Target, the DUF4878 domain-containing protein from Chitinophagaceae: MKKLALLLVASLPLFWACNSNDETSAQQGENDIDAARMFIRSALDGKWKDARRLIVQDPVNVEDLETAERMADRRDALTQRNYREAQITIHDTRKVGDSVSIVTYSNTFKKQKDSVKVVRVGSQWLVDLKYSFPNTNAVQQ

Starting binder, a 75-residue minibinder: SLAKLIRKANIAISYARKFVELTKKLAKAIKRLADNDGDDEDEIKQEIKDNISGLIDKVDEILFAFEEMEDILNQ

Predicted structure:
Amino acid sequence: MKKLALLLVASLPLFWACNSNDETSAQQGENDIDAARMFIRSALDGKWKDARRLIVQDPVNVEDLETAERMADRRDALTQRNYREAQITIHDTRKVGDSVSIVTYSNTFKKQKDSVKVVRVGSQWLVDLKYSFPNTNAVQQ
Amino acid sequence: SLAKLIRKANIAISYARKFVELTKKLAKAIKRLADNDGDDEDEIKQEIKDNISGLIDKVDEILFAFEEMEDILNQ
Repeated sequence: MKKLALLLVASLPLFWACNSNDETSAQQGENDIDAARMFIRSALDGKWKDARRLIVQDPVNVEDLETAERMADRRDALTQRNYREAQITIHDTRKVGDSVSIVTYSNTFKKQKDSVKVVRVGSQWLVDLKYSFPNTNAVQQ
Repeated sequence: SLAKLIRKANIAISYARKFVELTKKLAKAIKRLADNDGDDEDEIKQEIKDNISGLIDKVDEILFAFEEMEDILNQ
């Protein structure tokens, strides 16, 4: 019990020390797992501006994110708090060539496994939300 | 607005597929509870509760997608 509390205190200063300007830009998905974790954390925290920077910037991805934001805004304050307090578990990463990864994750609040696709765009890894909501029609929207 | 309507329908379909997946997981967990020799009973019961919570969340997500489709049609 006491040593667990000391561990939490020790990790918090490092987190706040990383809160300098320009580090937010440097944390825009340097690898596949980081990109997935940063996006999931941003969504759980309701930080939709941060989440917006972590997705592929096509209009469908932007609309998908705005839909997620509108749904999250309907949650009551207790539910929003539970998501903010939830911890992320990365269960598996399935790599598809050098530029695509499917990251399987869960959180301690909802426990259910889900997957998110990250793709490499230049030197950054970005979330492609279209994987989570695939088009079931061959005709493009 | 048609493109947005189609996108919301695809979102609802995706949530519905996840709902079916969770329903299958729930059925398997219930069978495992029925077959359990005792040591894992509390863990299996917790899995069932988590699956039910996930199913309820999927219903809410599907309903939200339908509400947004309705809003697009009523603008």

All structures and outcomes here are a model's predictions, and none has been verified by experiment.

## Round 1: I6E, I11S, R17E

Problem: How should a binder with these changes rank against the incumbent (the best design so far), here the starting sequence?

Solution: Below it in predicted binding. On helix 1, I11 rests against target F133, while S11 has no steady contact; neither do E6 and E17. The binder shifts, and its R7 leaves target D64 and F133. Lost hydrophobic packing is a plausible cause, though not isolated.

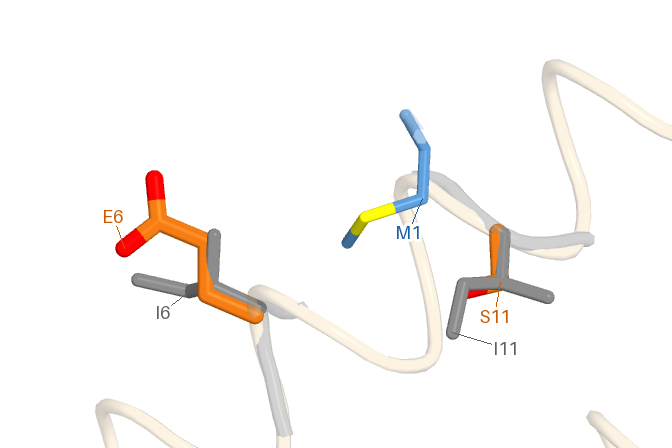
I11S and I6E near target M1, with the old binder overlaid on the new pose, old side chains gray, new ones orange and target residues blue. In every panel, a dashed line is a polar contact in that particular model; the text goes by what most predictions agree on, which may be fewer bonds.

## Round 2: I11M

Problem: What is the predicted binding consequence of I11M?

Solution: Improvement. Methionine keeps the contact with target F133 and also reaches target D64 and T67. Its longer, flexible side chain probably fills this space better. This design becomes the incumbent.

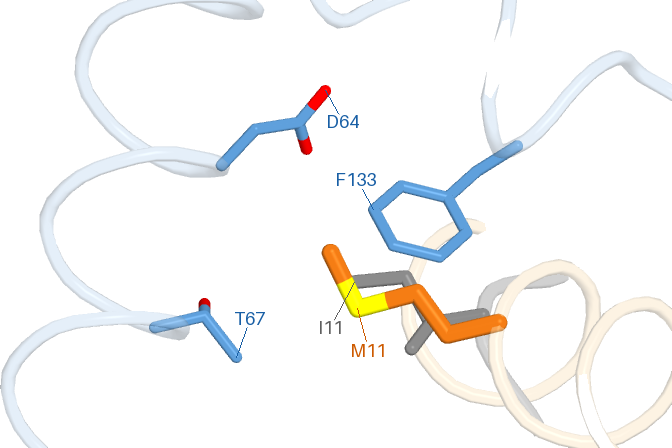
I11M with target D64, T67 and F133.

## Round 3: K8E, D50E

Problem: Would you expect these changes to destabilise the complex?

Solution: Yes, it is likely destabilised. On helix 1, E8 keeps the hydrogen bond to target T67 but trades a salt bridge with target E63 for one with target R70. On helix 2, E50 preserves the contacts with target K111 and Q112. An acid near target E63 may be the cost.

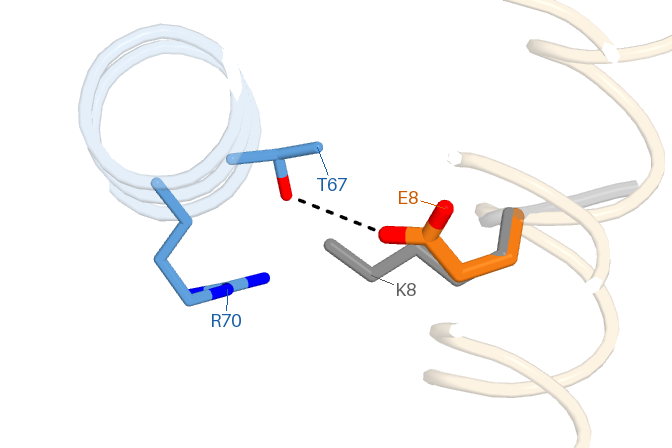
K8E with target T67 and R70, the old binder overlaid on the new pose.

## Round 4: L22E

Problem: I need a binder at least as good as the incumbent. Does L22E clear that bar?

Solution: No, it is predicted to fall short. Both side chains lie against target Q112 from helix 1, so the contacts do not explain the decline.

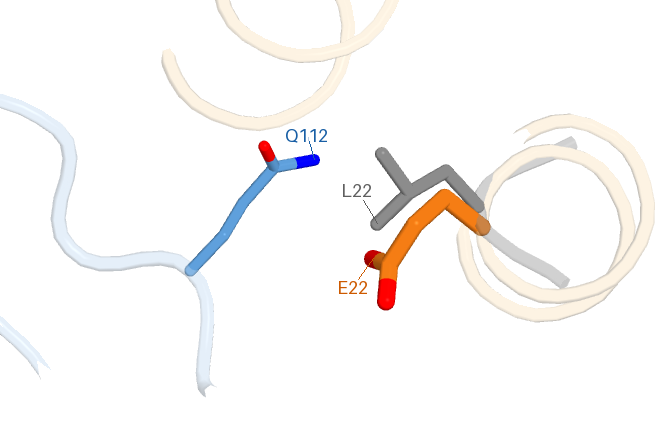
L22E with target Q112.

## Round 5: N51L, S53D

Problem: Could these helix 2 changes boost binding?

Solution: Yes, a boost is predicted. S53 hydrogen-bonds to target K110, whereas D53 sits against it and forms a salt bridge. Position 51 only grazes target Q112 either way. Charge pairing is the likelier explanation, though untested alone. Both changes enter the incumbent.

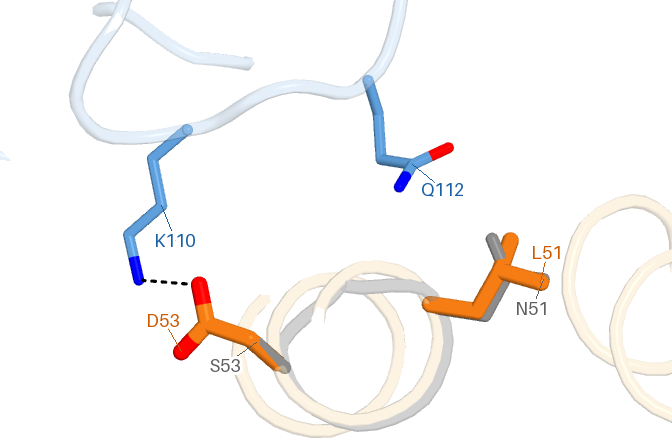
S53D and N51L with target K110 and Q112, the old binder overlaid on the new pose.

## Round 6: R7K, E67L

Problem: What do these changes do to binding?

Solution: They impair it, the model predicts. K7 on helix 1 retains target D64 and F133 but loses V60. L67 on helix 2 cannot keep glutamate's salt bridge to target R74. The pose shifts, breaking the bridge from binder K8 to target E63. The lost charge pairs may be responsible.

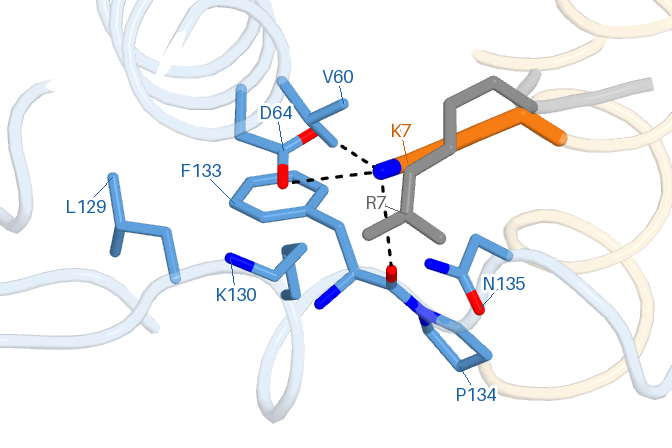
R7K with nearby target residues, including V60, D64 and F133.

## Round 7: R7K, Y15H, K18F

Problem: How should this variant rank against the incumbent?

Solution: Far below it in predicted binding. K7 holds only its bridge to target D64. H15 loses tyrosine's packing against target M71 and F133, and F18 cannot make lysine's hydrogen bond to the target K113 backbone. The binder moves, probably because helix 1 loosens at several points together.

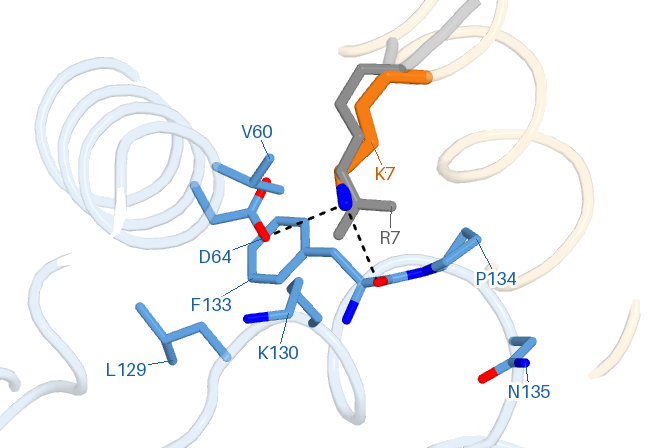
R7K with surrounding target residues, including D64, F133 and N135.

## Round 8: E21D, K25Q

Problem: What is the predicted binding consequence?

Solution: None. Neither helix 1 position touches the target steadily, before or after. Binder K18 switches from the target K113 backbone to a salt bridge with target D114, with no apparent benefit. The incumbent stays.

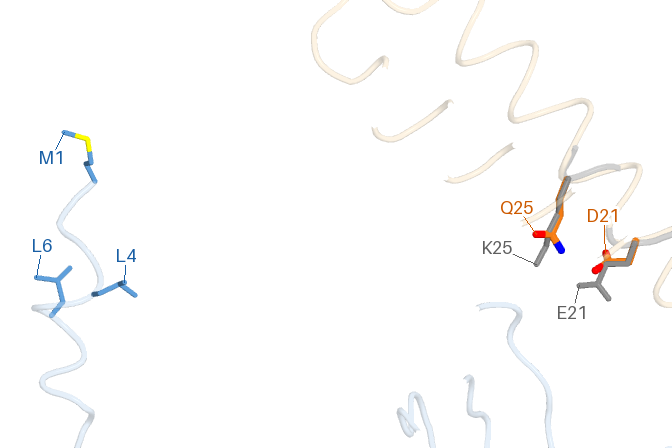
E21D and K25Q with target M1, L4 and L6.

## Round 9: M11F, E61D

Problem: Would you expect this pair to destabilise the complex?

Solution: Yes, the model expects so. F11 touches the same residues as methionine, and D61 on helix 2 still meets target M71. However, the pose shifts, separating binder R7 from target F133 and binder N10 from its hydrogen bond to target N135. The rigid ring may fit poorly, or the shorter acid may contribute.

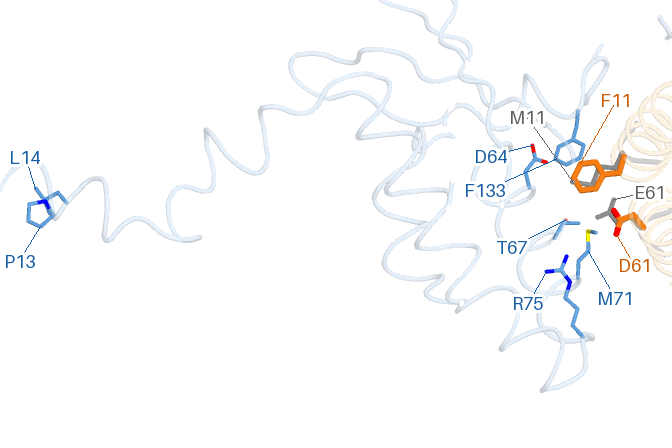
M11F and E61D with target residues including D64, T67, M71 and F133.

## Round 10: K18R

Problem: Does K18R at least match the incumbent?

Solution: Yes, it matches it in predicted binding. Arginine preserves the positive charge and the hydrogen bond to the target K113 backbone. The change is not kept.

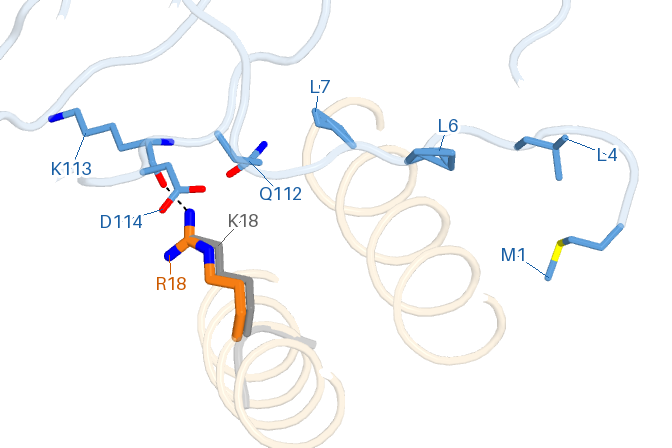
K18R with target residues including Q112, K113 and D114.

## Round 11: K8S

Problem: Could K8S boost binding?

Solution: No, it likely reduces it. Serine escapes the like charge of target R70 but loses the salt bridge to target E63 and the hydrogen bond to T67. As in round 3, lysine's pairing with E63 appears worth the nearby repulsion.

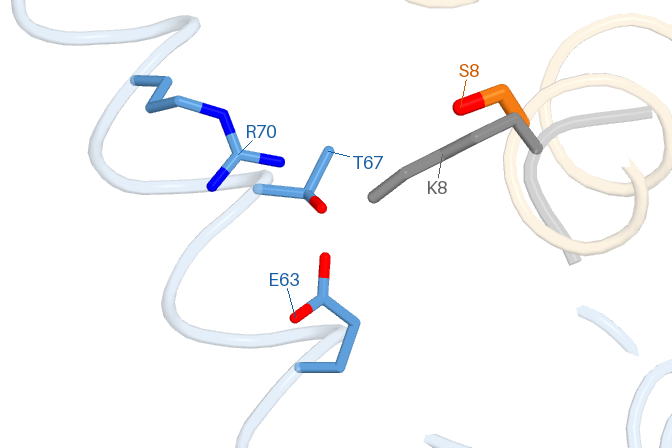
K8S with target E63, T67 and R70.

## Round 12: R7S

Problem: What does R7S do to binding?

Solution: It leaves predicted binding about unchanged. Serine gives up target V60 and F133 and replaces the bridge to target D64 with a hydrogen bond. New packing of binder K8 against target T67, and binder N10 against target P134, may compensate. Arginine seems dispensable, though the incumbent retains it.

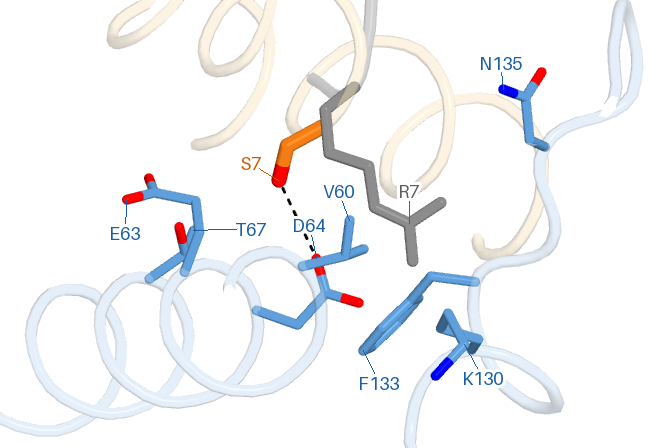
R7S with target residues including V60, D64 and F133.

## Round 13: R7I, I13L, E61Y

Problem: Where should this variant rank against the incumbent?

Solution: Below it, by prediction. I7 lies against target V60 and E63 but cannot bond to D64, as arginine, lysine and serine do. Position 13 remains marginal on helix 1, and Y61 still contacts target M71. The pose shifts, and binder Y15 leaves M71. Either the nonpolar I7 or the bulkier Y61 could be responsible.

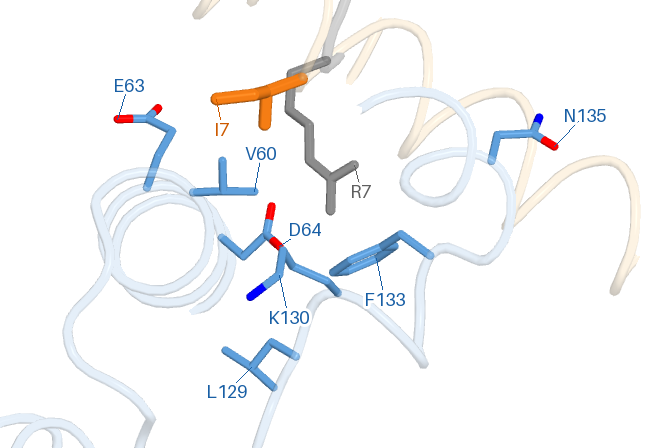
R7I with target residues including V60, E63 and D64.

## Round 14: N10R, R17V, E68A

Problem: In brief, what is the predicted binding consequence?

Solution: A steep decline. R10 on helix 1 exchanges hydrogen bonds to target N135 and T136 for contact with A138. A68 on helix 2 loses the salt bridge to target R70, and position 17 stays off the interface. The pose shifts, perhaps because both helices lose polar anchors.

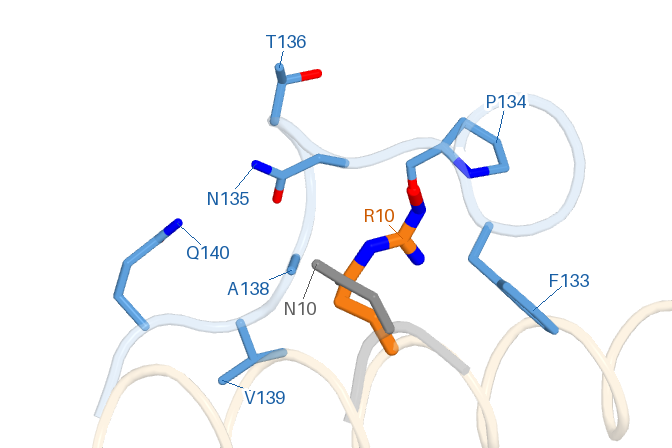
N10R with target residues including N135, T136 and A138.

## Round 15: R17M, D57Y

Problem: Would you expect these changes to destabilise the complex?

Solution: Yes, destabilisation is likely. Y57 on helix 2 gains contact with target M71 and a hydrogen bond to target R75, but forfeits the salt bridge to target K110. Position 17 again makes no steady contact. The charge pair probably outweighs what the ring adds.

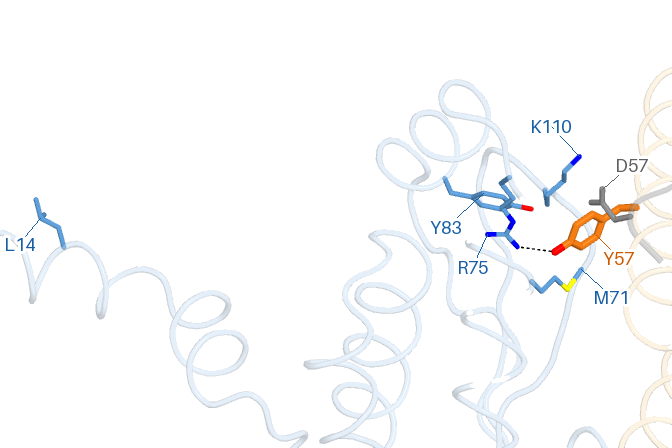
D57Y with target residues including M71, R75 and K110.

## Round 16: N10Q, K18R, A65L

Problem: Is this variant at least as good as the incumbent?

Solution: Yes, it is predicted to surpass it. On helix 2, L65 reaches target M71, where alanine had no steady contact. Q10 only brushes target P134, N135 and T136, losing asparagine's hydrogen bonds, while R18 keeps the bond to target K113. K18R alone was neutral, so the new hydrophobic contact is a plausible, unproven cause. All three changes are kept.

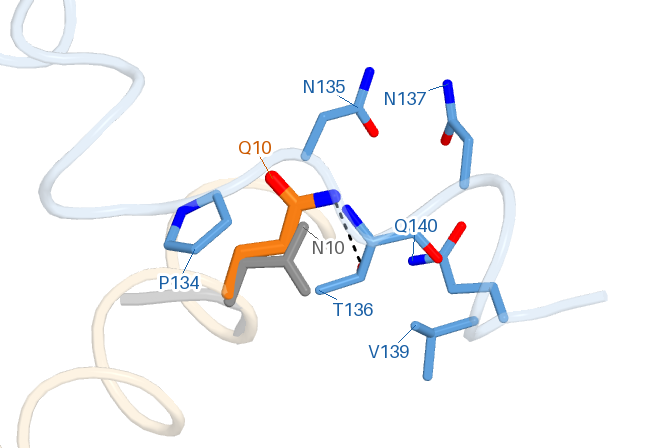
N10Q with target residues including P134, N135 and T136.

## What this target wants

The best design carries N10Q, I11M, K18R, N51L, S53D and A65L. It ranks far above the start in predicted binding, with a confidently modelled interface.

Final binder: SLAKLIRKAQMAISYARRFVELTKKLAKAIKRLADNDGDDEDEIKQEIKDLIDGLIDKVDEILFLFEEMEDILNQ

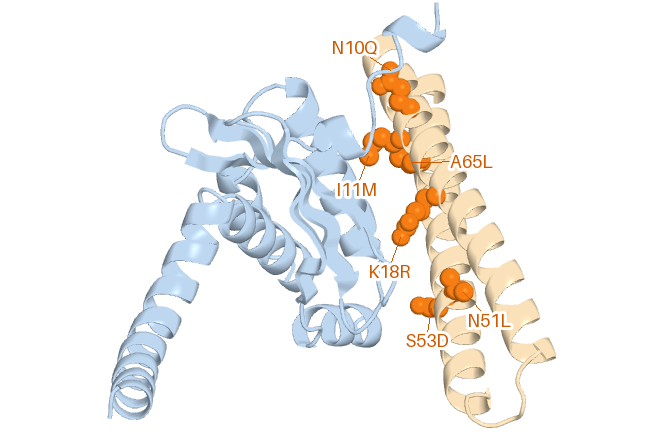
The final complex, with the target pale blue, the binder pale orange and side chains that differ from the start as orange spheres.

The predictions favor hydrophobic cover for target F133 and M71. Binder M11, S14 and Y15 meet F133, with flexible methionine preferred at 11. Binder F64 and L65, alongside E61, meet M71.

They also favor complementary charges around this core. Binder acids at 50, 53 and 57 pair with target K111 and K110, and those at 67 and 68 with target R74 and R70. Binder K8 pairs with target E63. Position 7 appears to need a side chain that can bond to target D64, and lysine or arginine serves at 18.

The predictions argue against serine at binder position 8 and glutamate at 22. Less certainly, because these changes came with others, they disfavor reversing the charge at 8, serine or phenylalanine at 11, arginine at 10, replacing Y15, and removing the acids at 57, 67 or 68.